The target is a DUF4440 domain-containing protein from Flavobacterium.

Target sequence: MLTSKKILYIFTALLTGATCFGQDLPQSVLQENEIVIDCDAFEIKSKLKEIDVQSLEFPIDQAILDDLKIQAEKEKPTIWRPSEFPNRIIVSKKRPIDIETAKSILQFHDKEKRRSLIRDFKKYNSGEMFYRSFPLSISKPIYSADGNYAVIGYSRGNNGGRILLYMRIENSWKVINNLKHWAY

Starting binder sequence: GYTPKQVLYIALAVFLQDNGGDPEETIEYQDKFSKKISDKEIEKIMKSKEFKKLLKRLMKKLLKS

Backbone model:
């Protein structure tokens, strides 16, 4: 049956209803502590081309994969605007994490978690962070022609990444496959 | 389209996500047939009314004719 963490997750999803709803697909990747987003959208076209249905542990309908690969040919280098990720920090290689903004965004988080994150952000800004799960680099969604399927790829700092397949069910997106996973 | 076995695994992933499961964790169950969910727990899910309703809906949408 449901655990306390899973009950809380359901409650949180209901309160933020738009997170898994329709066009809010990129926000569905976000974990609670992921407030630092890479300004450059993650590019997945080449990684998607590498996927062969025969190599997948859980197969995907070949027609769906072929459609998504065709749509991915339209992928262009692009950016995330701050309005697309409210209460998050958009960063680039030329701009360090704004520590005062991070403190403001995290002001209602658990105090120990907040202090730990700010310490890590400072280490990142000074170049002292060897292993890190930020910034989060997220692709724009690539939709199937009929709009019923989508793929998003993401990378968490230097900690690896995934390409996930979503299916639209009623007014929400559900993950139905992990098309690619890599770790460093 | 999908085979009946594929539709079953998709329905399981969707059911777990609808009940608070972490999307990335539910996919790991598909990829590895995870030991974190026992056959007995899967059997309990498959008997539930919520899952049977979801499975019927997905069978109609996804099953290869």

All structures and all effects on binding described here are inferred from computer predictions rather than measured.

## Trial 1: position 58

The variant with glutamine in place of the binder's Leu58 is predicted to bind more weakly than the starting design. Leu58, in helix 4, only grazes the target's Met167 and Ile169, whereas glutamine lies against target Leu15 in a shifted pose. Binder Tyr2 and Leu8 gain contacts, but Ile10 leaves target Phe58, Ile27 leaves target Ile176, and Arg57 loses its salt bridge to target Glu170. These distant losses may explain the cost. The starting sequence remains the working design.

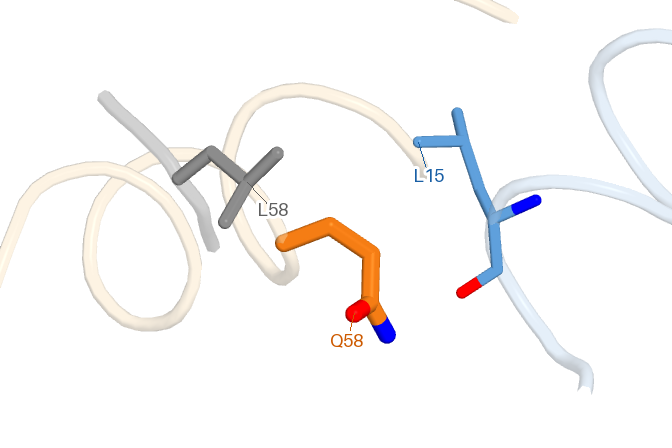
Glutamine in place of Leu58 near target Leu15, with the old binder overlaid on the new pose; old side chains are gray, new ones orange and target residues blue. Each close-up shows one of several predicted models, with close polar atoms joined by dashes; the description keeps to bonds found in a majority of the models.

## Trial 2: positions 2 and 14

With arginine in place of Tyr2 and tyrosine in place of Val14, predicted binding weakens greatly, and no reliable pose emerges. Tyr2, in the opening loop, rests on the target's Asp61 and Ile64; Val14, in helix 1, meets its Ile169 and Lys174. Losing the first ring or crowding in the second could be responsible. Neither substitution is kept.

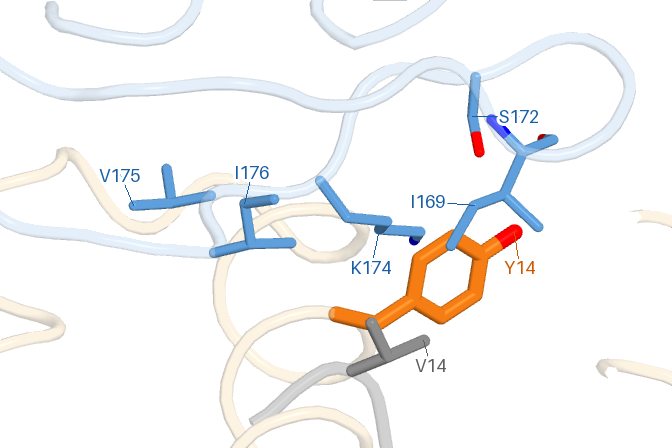
Tyrosine in place of Val14, overlaid on the earlier pose near target Ile169, Lys174 and Ile176.

## Trial 3: position 10

Valine in place of Ile10 is predicted to be detrimental to binding. From helix 1, isoleucine reaches the target's Phe58 and Ile176. Valine, one carbon smaller, holds only Ile176, and binder Gln6 also slips off Phe58. This hydrophobic patch appears to favor the longer side chain, so Ile10 stays.

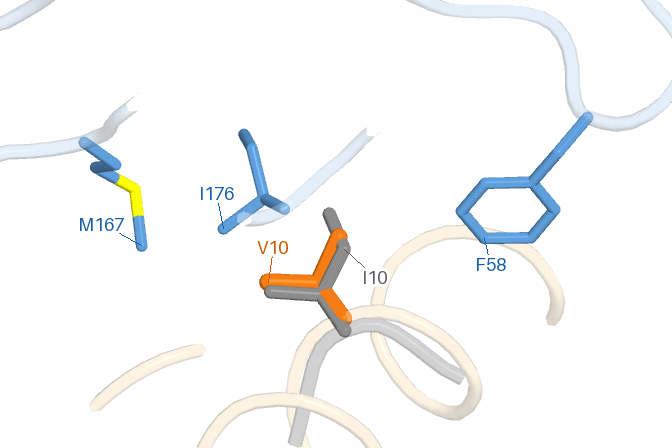
Valine in place of Ile10, with target Phe58, Met167 and Ile176.

## Trial 4: positions 19 and 21

Introducing methionine in place of both Asn19 and Gly21 makes little difference to predicted binding. These positions, at the end of helix 1 and in the next loop, have no lasting contact with the target before or after, so the added hydrophobic surface apparently finds no partner. The working design is unchanged.

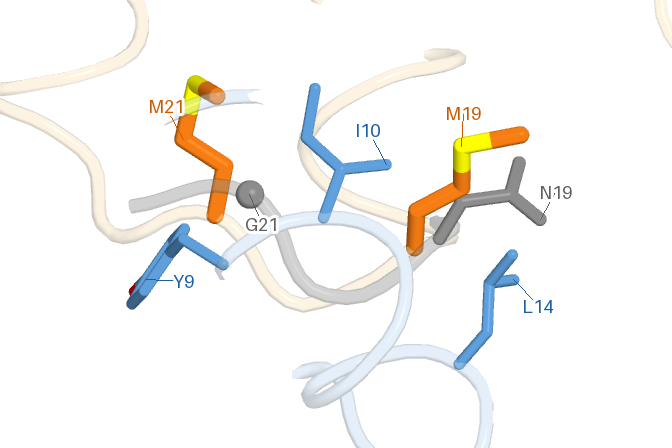
Methionines in place of Asn19 and Gly21 with target Tyr9, Ile10 and Leu14, the old binder overlaid on the new pose.

## Trial 5: positions 17 and 27

For proline in place of Gln17 and phenylalanine in place of Ile27, predicted binding deteriorates sharply, leaving no dependable pose. Gln17 lies against the target's Lys174 and Val175 and hydrogen-bonds to the Val175 backbone, while Ile27, in helix 2, covers the same strand from Val175 to Asn178. Proline cannot supply that bond and tends to disrupt helices, and phenylalanine may fit poorly. Both are discarded, their separate effects unknown.

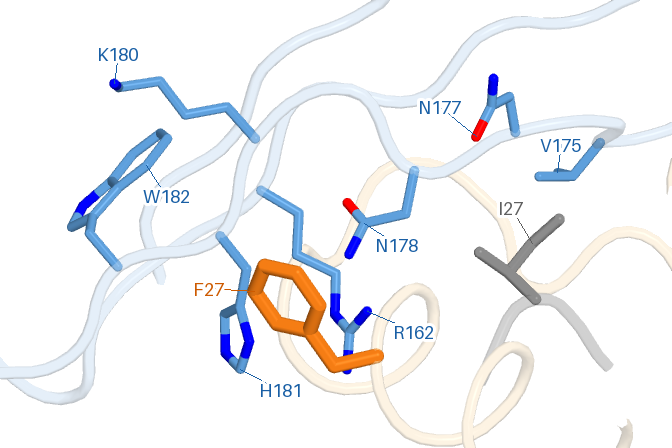
Phenylalanine in place of Ile27, overlaid on the earlier pose near target Arg162, Val175, Asn177 and Asn178.

## Trial 6: positions 24 and 32

The variant with alanine in place of Glu24 and glutamate in place of Lys32 is a weaker predicted binder than the working design. Glu24, in helix 2, hydrogen-bonds to the target's Tyr154 and forms salt bridges with its Arg156 and Arg162; alanine hardly reaches this positively charged patch. Position 32 makes no consistent contact either way, so losing Glu24 is the likelier cause, though untested alone. The pair is dropped.

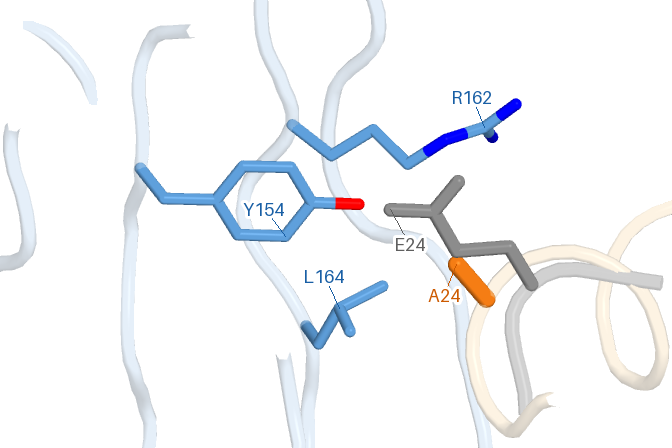
Alanine in place of Glu24 with target Tyr154, Arg162 and Leu164, the old binder overlaid on the new pose.

## Trial 7: position 17

With tryptophan in place of Gln17, binding is expected to weaken severely, and the binder finds no convincing pose. This time the loss belongs to position 17 alone. Like proline, tryptophan lacks the slender amide side chain that reaches the backbone of target Val175, suggesting that this fit helps anchor the binder. Gln17 is retained.

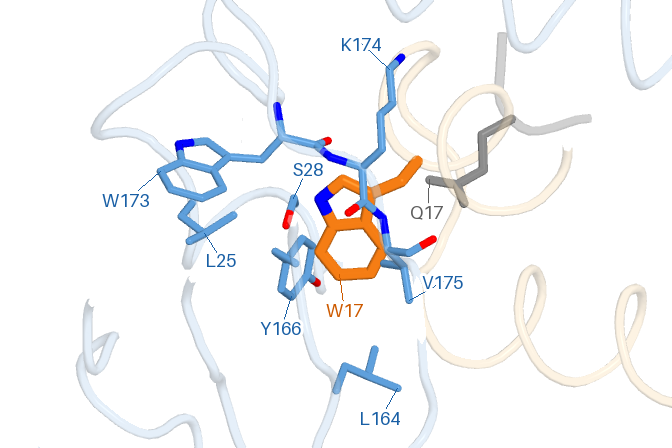
Tryptophan in place of Gln17, overlaid on the earlier pose near target Tyr166, Trp173, Lys174 and Val175.

## Trial 8: positions 2 and 20

Asparagine in place of Tyr2, with valine in place of Gly20, is predicted to be highly detrimental, with no trustworthy pose. The ring that rests on target Asp61 and Ile64 is again removed. Gly20 has no regular contact, but its loop may need backbone angles that valine adopts poorly. Either could explain the result, and neither is kept.

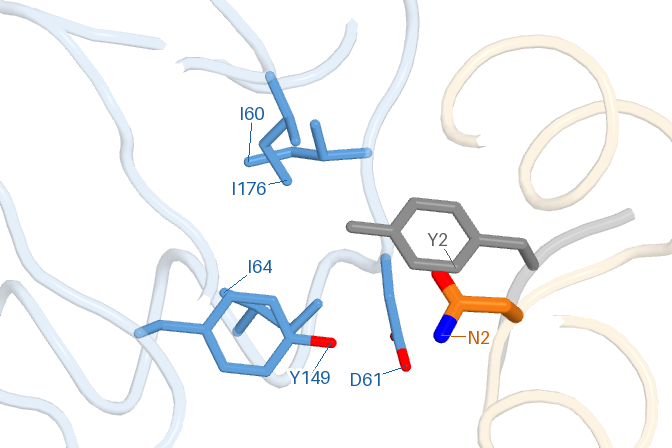
Asparagine in place of Tyr2, with target Ile60, Asp61, Ile64 and Tyr149.

## Trial 9: position 4

Introducing glutamate in place of Pro4 makes predicted binding tighter. Neither residue stays in touch with the target, so contacts do not explain the gain. One possibility is that glutamate stabilizes the start of helix 1, where a negative charge complements the helix dipole. Glu4 enters the working design.

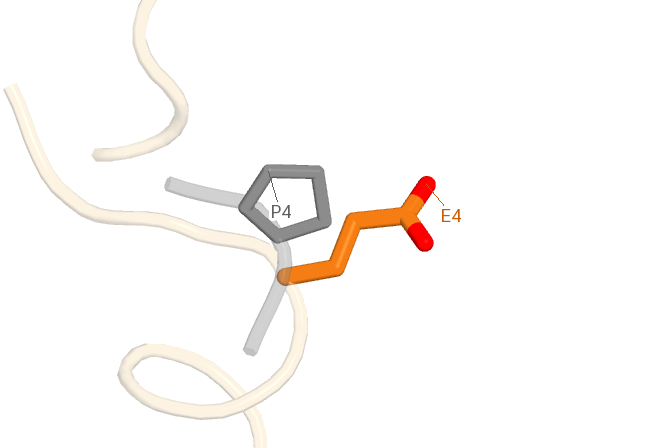
Glutamate in place of Pro4, with no target residue close enough to draw.

## Trial 10: positions 27 and 38

For leucine in place of both Ile27 and Ser38, predicted binding improves. Leu27 keeps the target's Val175, Asn177 and Asn178 but releases Ile176, while loop position 38 remains clear of the target. The pose shifts, and binder Glu28 loses its salt bridge to target Arg162. These contacts offer no obvious reason for the gain, and neither leucine can be credited alone. Both are carried forward.

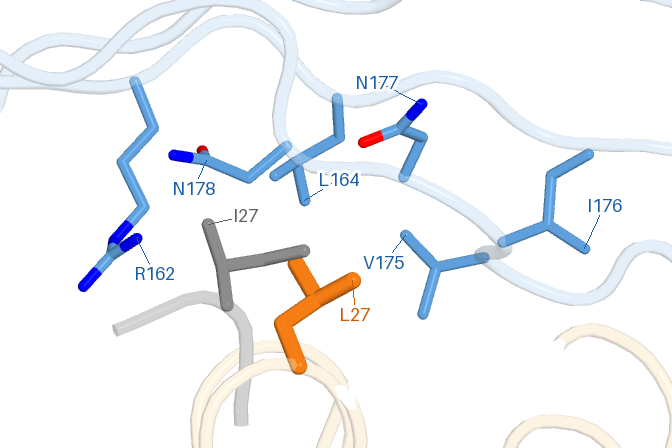
Leucine in place of Ile27, with target Arg162, Leu164 and Val175 through Asn178.

## Trial 11: positions 18 and 24

The variant with phenylalanine in place of Asp18 and tyrosine in place of Glu24 is predicted to bind more weakly than the working design. In helix 1, Phe18 trades a salt bridge with target Lys174 for packing against Ile169, Glu170 and Lys174. Tyr24 hydrogen-bonds to target Arg156 and the Val29 backbone but offers no charge. The pose moves, and binder Lys35 pairs with target Glu57, yet the new contacts apparently cannot replace the original salt bridges. Both acidic residues stay.

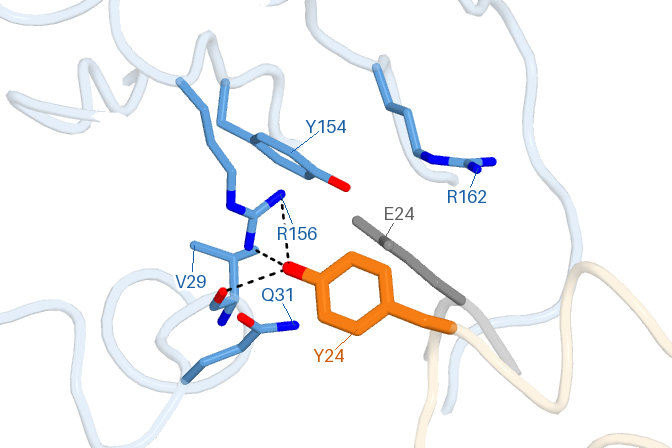
Tyrosine in place of Glu24, with target Val29, Gln31, Tyr154, Arg156 and Arg162.

## Trial 12: position 57

With serine in place of Arg57, binding is expected to weaken. Arginine reaches from helix 4 to pair with the target's Glu170; serine, short and uncharged, loses touch, and the pose shifts. The salt bridge probably helps hold the binder in position, and Arg57 is retained.

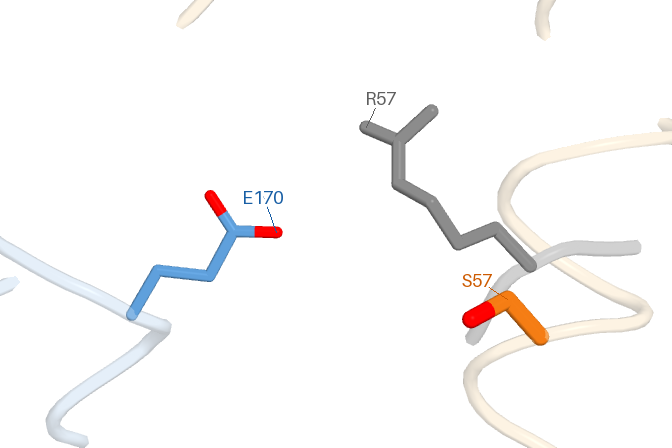
Serine in place of Arg57, with target Glu170.

## Trial 13: positions 18 and 24

Threonine in place of Asp18, with isoleucine in place of Glu24, is predicted to be strongly detrimental. In an altered pose, Thr18 only brushes target Lys174, and Ile24 lies against Arg162 and Leu164 without glutamate's polar bonds. As in trial 11, basic target residues lose their acidic partners, here with less packing to compensate, which may explain the larger loss. The pair is rejected.

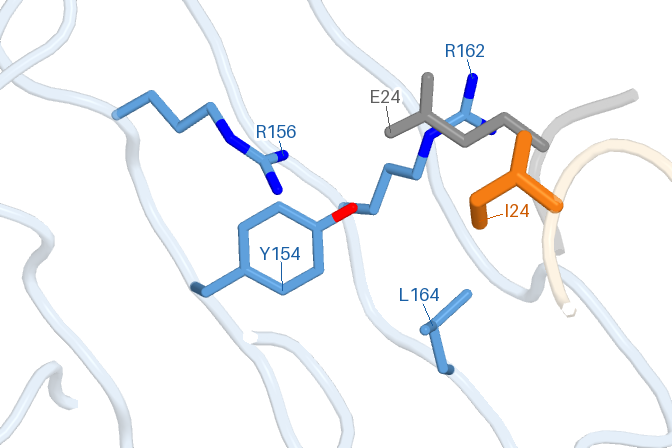
Isoleucine in place of Glu24, with target Tyr154, Arg156, Arg162 and Leu164.

## Trial 14: positions 27 and 31

Introducing phenylalanine in place of Leu27 and asparagine in place of Asp31 makes predicted binding weaker. The ring meets target Arg162 and Asn178 but gives up Val175 and Asn177. Further along helix 2, Asn31 removes a negative charge beside target Glu57 but scarcely touches it. Poorer coverage of the strand may outweigh that relief, although the effects are not separated. Neither is kept.

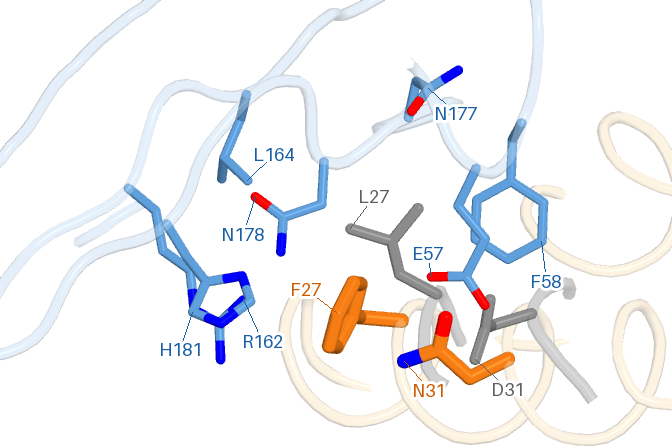
Phenylalanine in place of Leu27 and asparagine in place of Asp31, with target Glu57, Phe58, Arg162, Asn177 and Asn178.

## Trial 15: positions 2 and 31

For phenylalanine in place of Tyr2 and serine in place of Asp31, predicted binding improves. In the working design, Tyr2 now rests on target Ile64 and Met167 and hydrogen-bonds to Tyr149; phenylalanine gives up that bond and packs against all of them. Ser31 replaces a likely repulsion from target Glu57 with a hydrogen bond. Either change could contribute, and both join the working design.

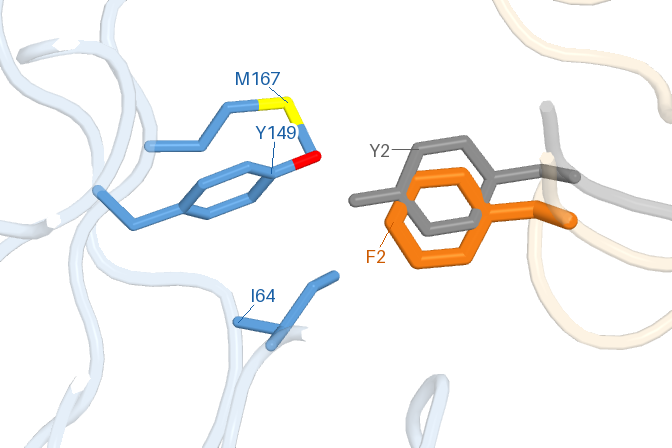
Phenylalanine in place of Tyr2, with target Ile64, Tyr149 and Met167.

## Trial 16: position 14

The variant with glutamine in place of Val14 is a weaker predicted binder than the working design. Valine rests against target Lys174, whereas glutamine meets Ile169 and hydrogen-bonds to Glu170. The pose changes, bringing binder Lys32 near the like-charged target Lys5. Together with the earlier tyrosine variant, this suggests that a compact side chain fits best, so Val14 stays.

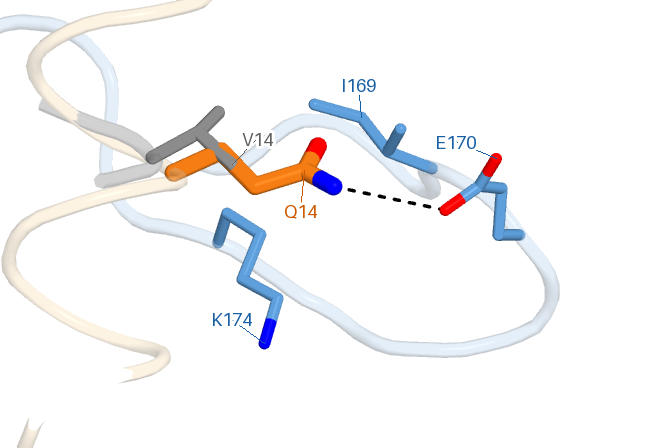
Glutamine in place of Val14, with target Ile169, Glu170 and Lys174.

## Trial 17: position 34

With alanine in place of Ser34, predicted binding is essentially unchanged. Either small residue sits against target Phe58 from helix 2, so the hydroxyl appears dispensable. The working design keeps serine.

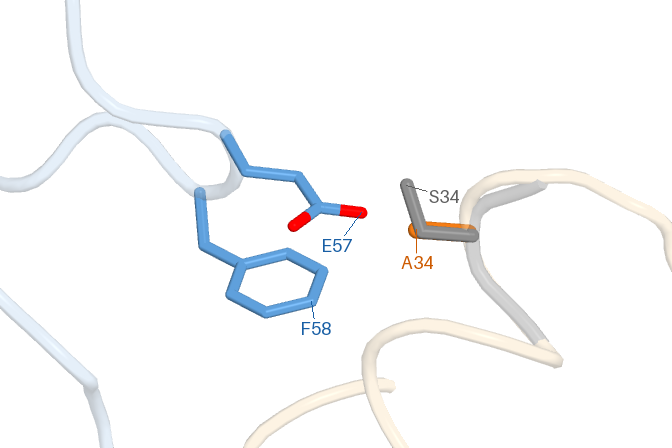
Alanine in place of Ser34, with target Glu57 and Phe58.

## Trial 18: positions 5 and 34

Glutamate in place of the binder's Lys5, with alanine in place of Ser34, is predicted to be about neutral. Ala34 again meets target Phe58, and position 5, in helix 1, has no persistent contact with either charge. Since alanine alone changed little, the charge reversal probably matters little too. Neither is adopted.

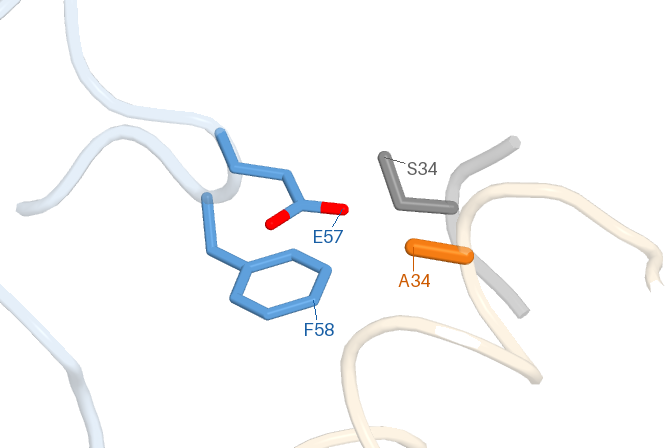
Alanine in place of Ser34 in the double variant, with target Glu57 and Phe58.

## What the target favors

The best design is that of trial 15, carrying Phe2, Glu4, Leu27, Ser31 and Leu38. Its interface is modelled with confidence, and it is predicted to bind far better than the starting design.

Final binder sequence: GFTEKQVLYIALAVFLQDNGGDPEETLEYQSKFSKKILDKEIEKIMKSKEFKKLLKRLMKKLLKS

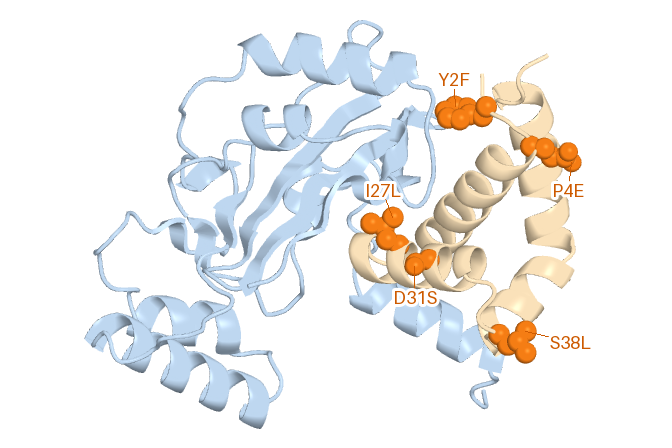
The final complex, with the target pale blue, the binder pale orange and side chains that differ from the start as orange spheres.

The predictions favor close packing along the target strand from Lys174 to Asn178. On the binder, this means compact Val14, full-length Ile10 and aliphatic Leu27, with Gln17 and Gln30 hydrogen-bonding to the target backbone. Binder Tyr9, Gln30 and a small residue at 34 cover target Phe58, while an aromatic ring at 2 suits target Ile64, Tyr149 and Met167.

Around this core, the predictions favor complementary charges: binder Asp18 for target Lys174, Glu24 for Arg156 and Arg162, and Arg57 for Glu170. Beside target Glu57, a small hydrogen-bond donor at 31 appears preferable to an acid. The preferences at 2, 18, 24, 27 and 31 are less certain because they come from paired substitutions.

The changes to avoid, by these predictions, are bulky or helix-breaking residues at 17, larger ones at 14, a ring at 27, glutamine at 58, shortening Ile10, and trading the salt bridges at 18, 24 and 57 for uncharged contacts.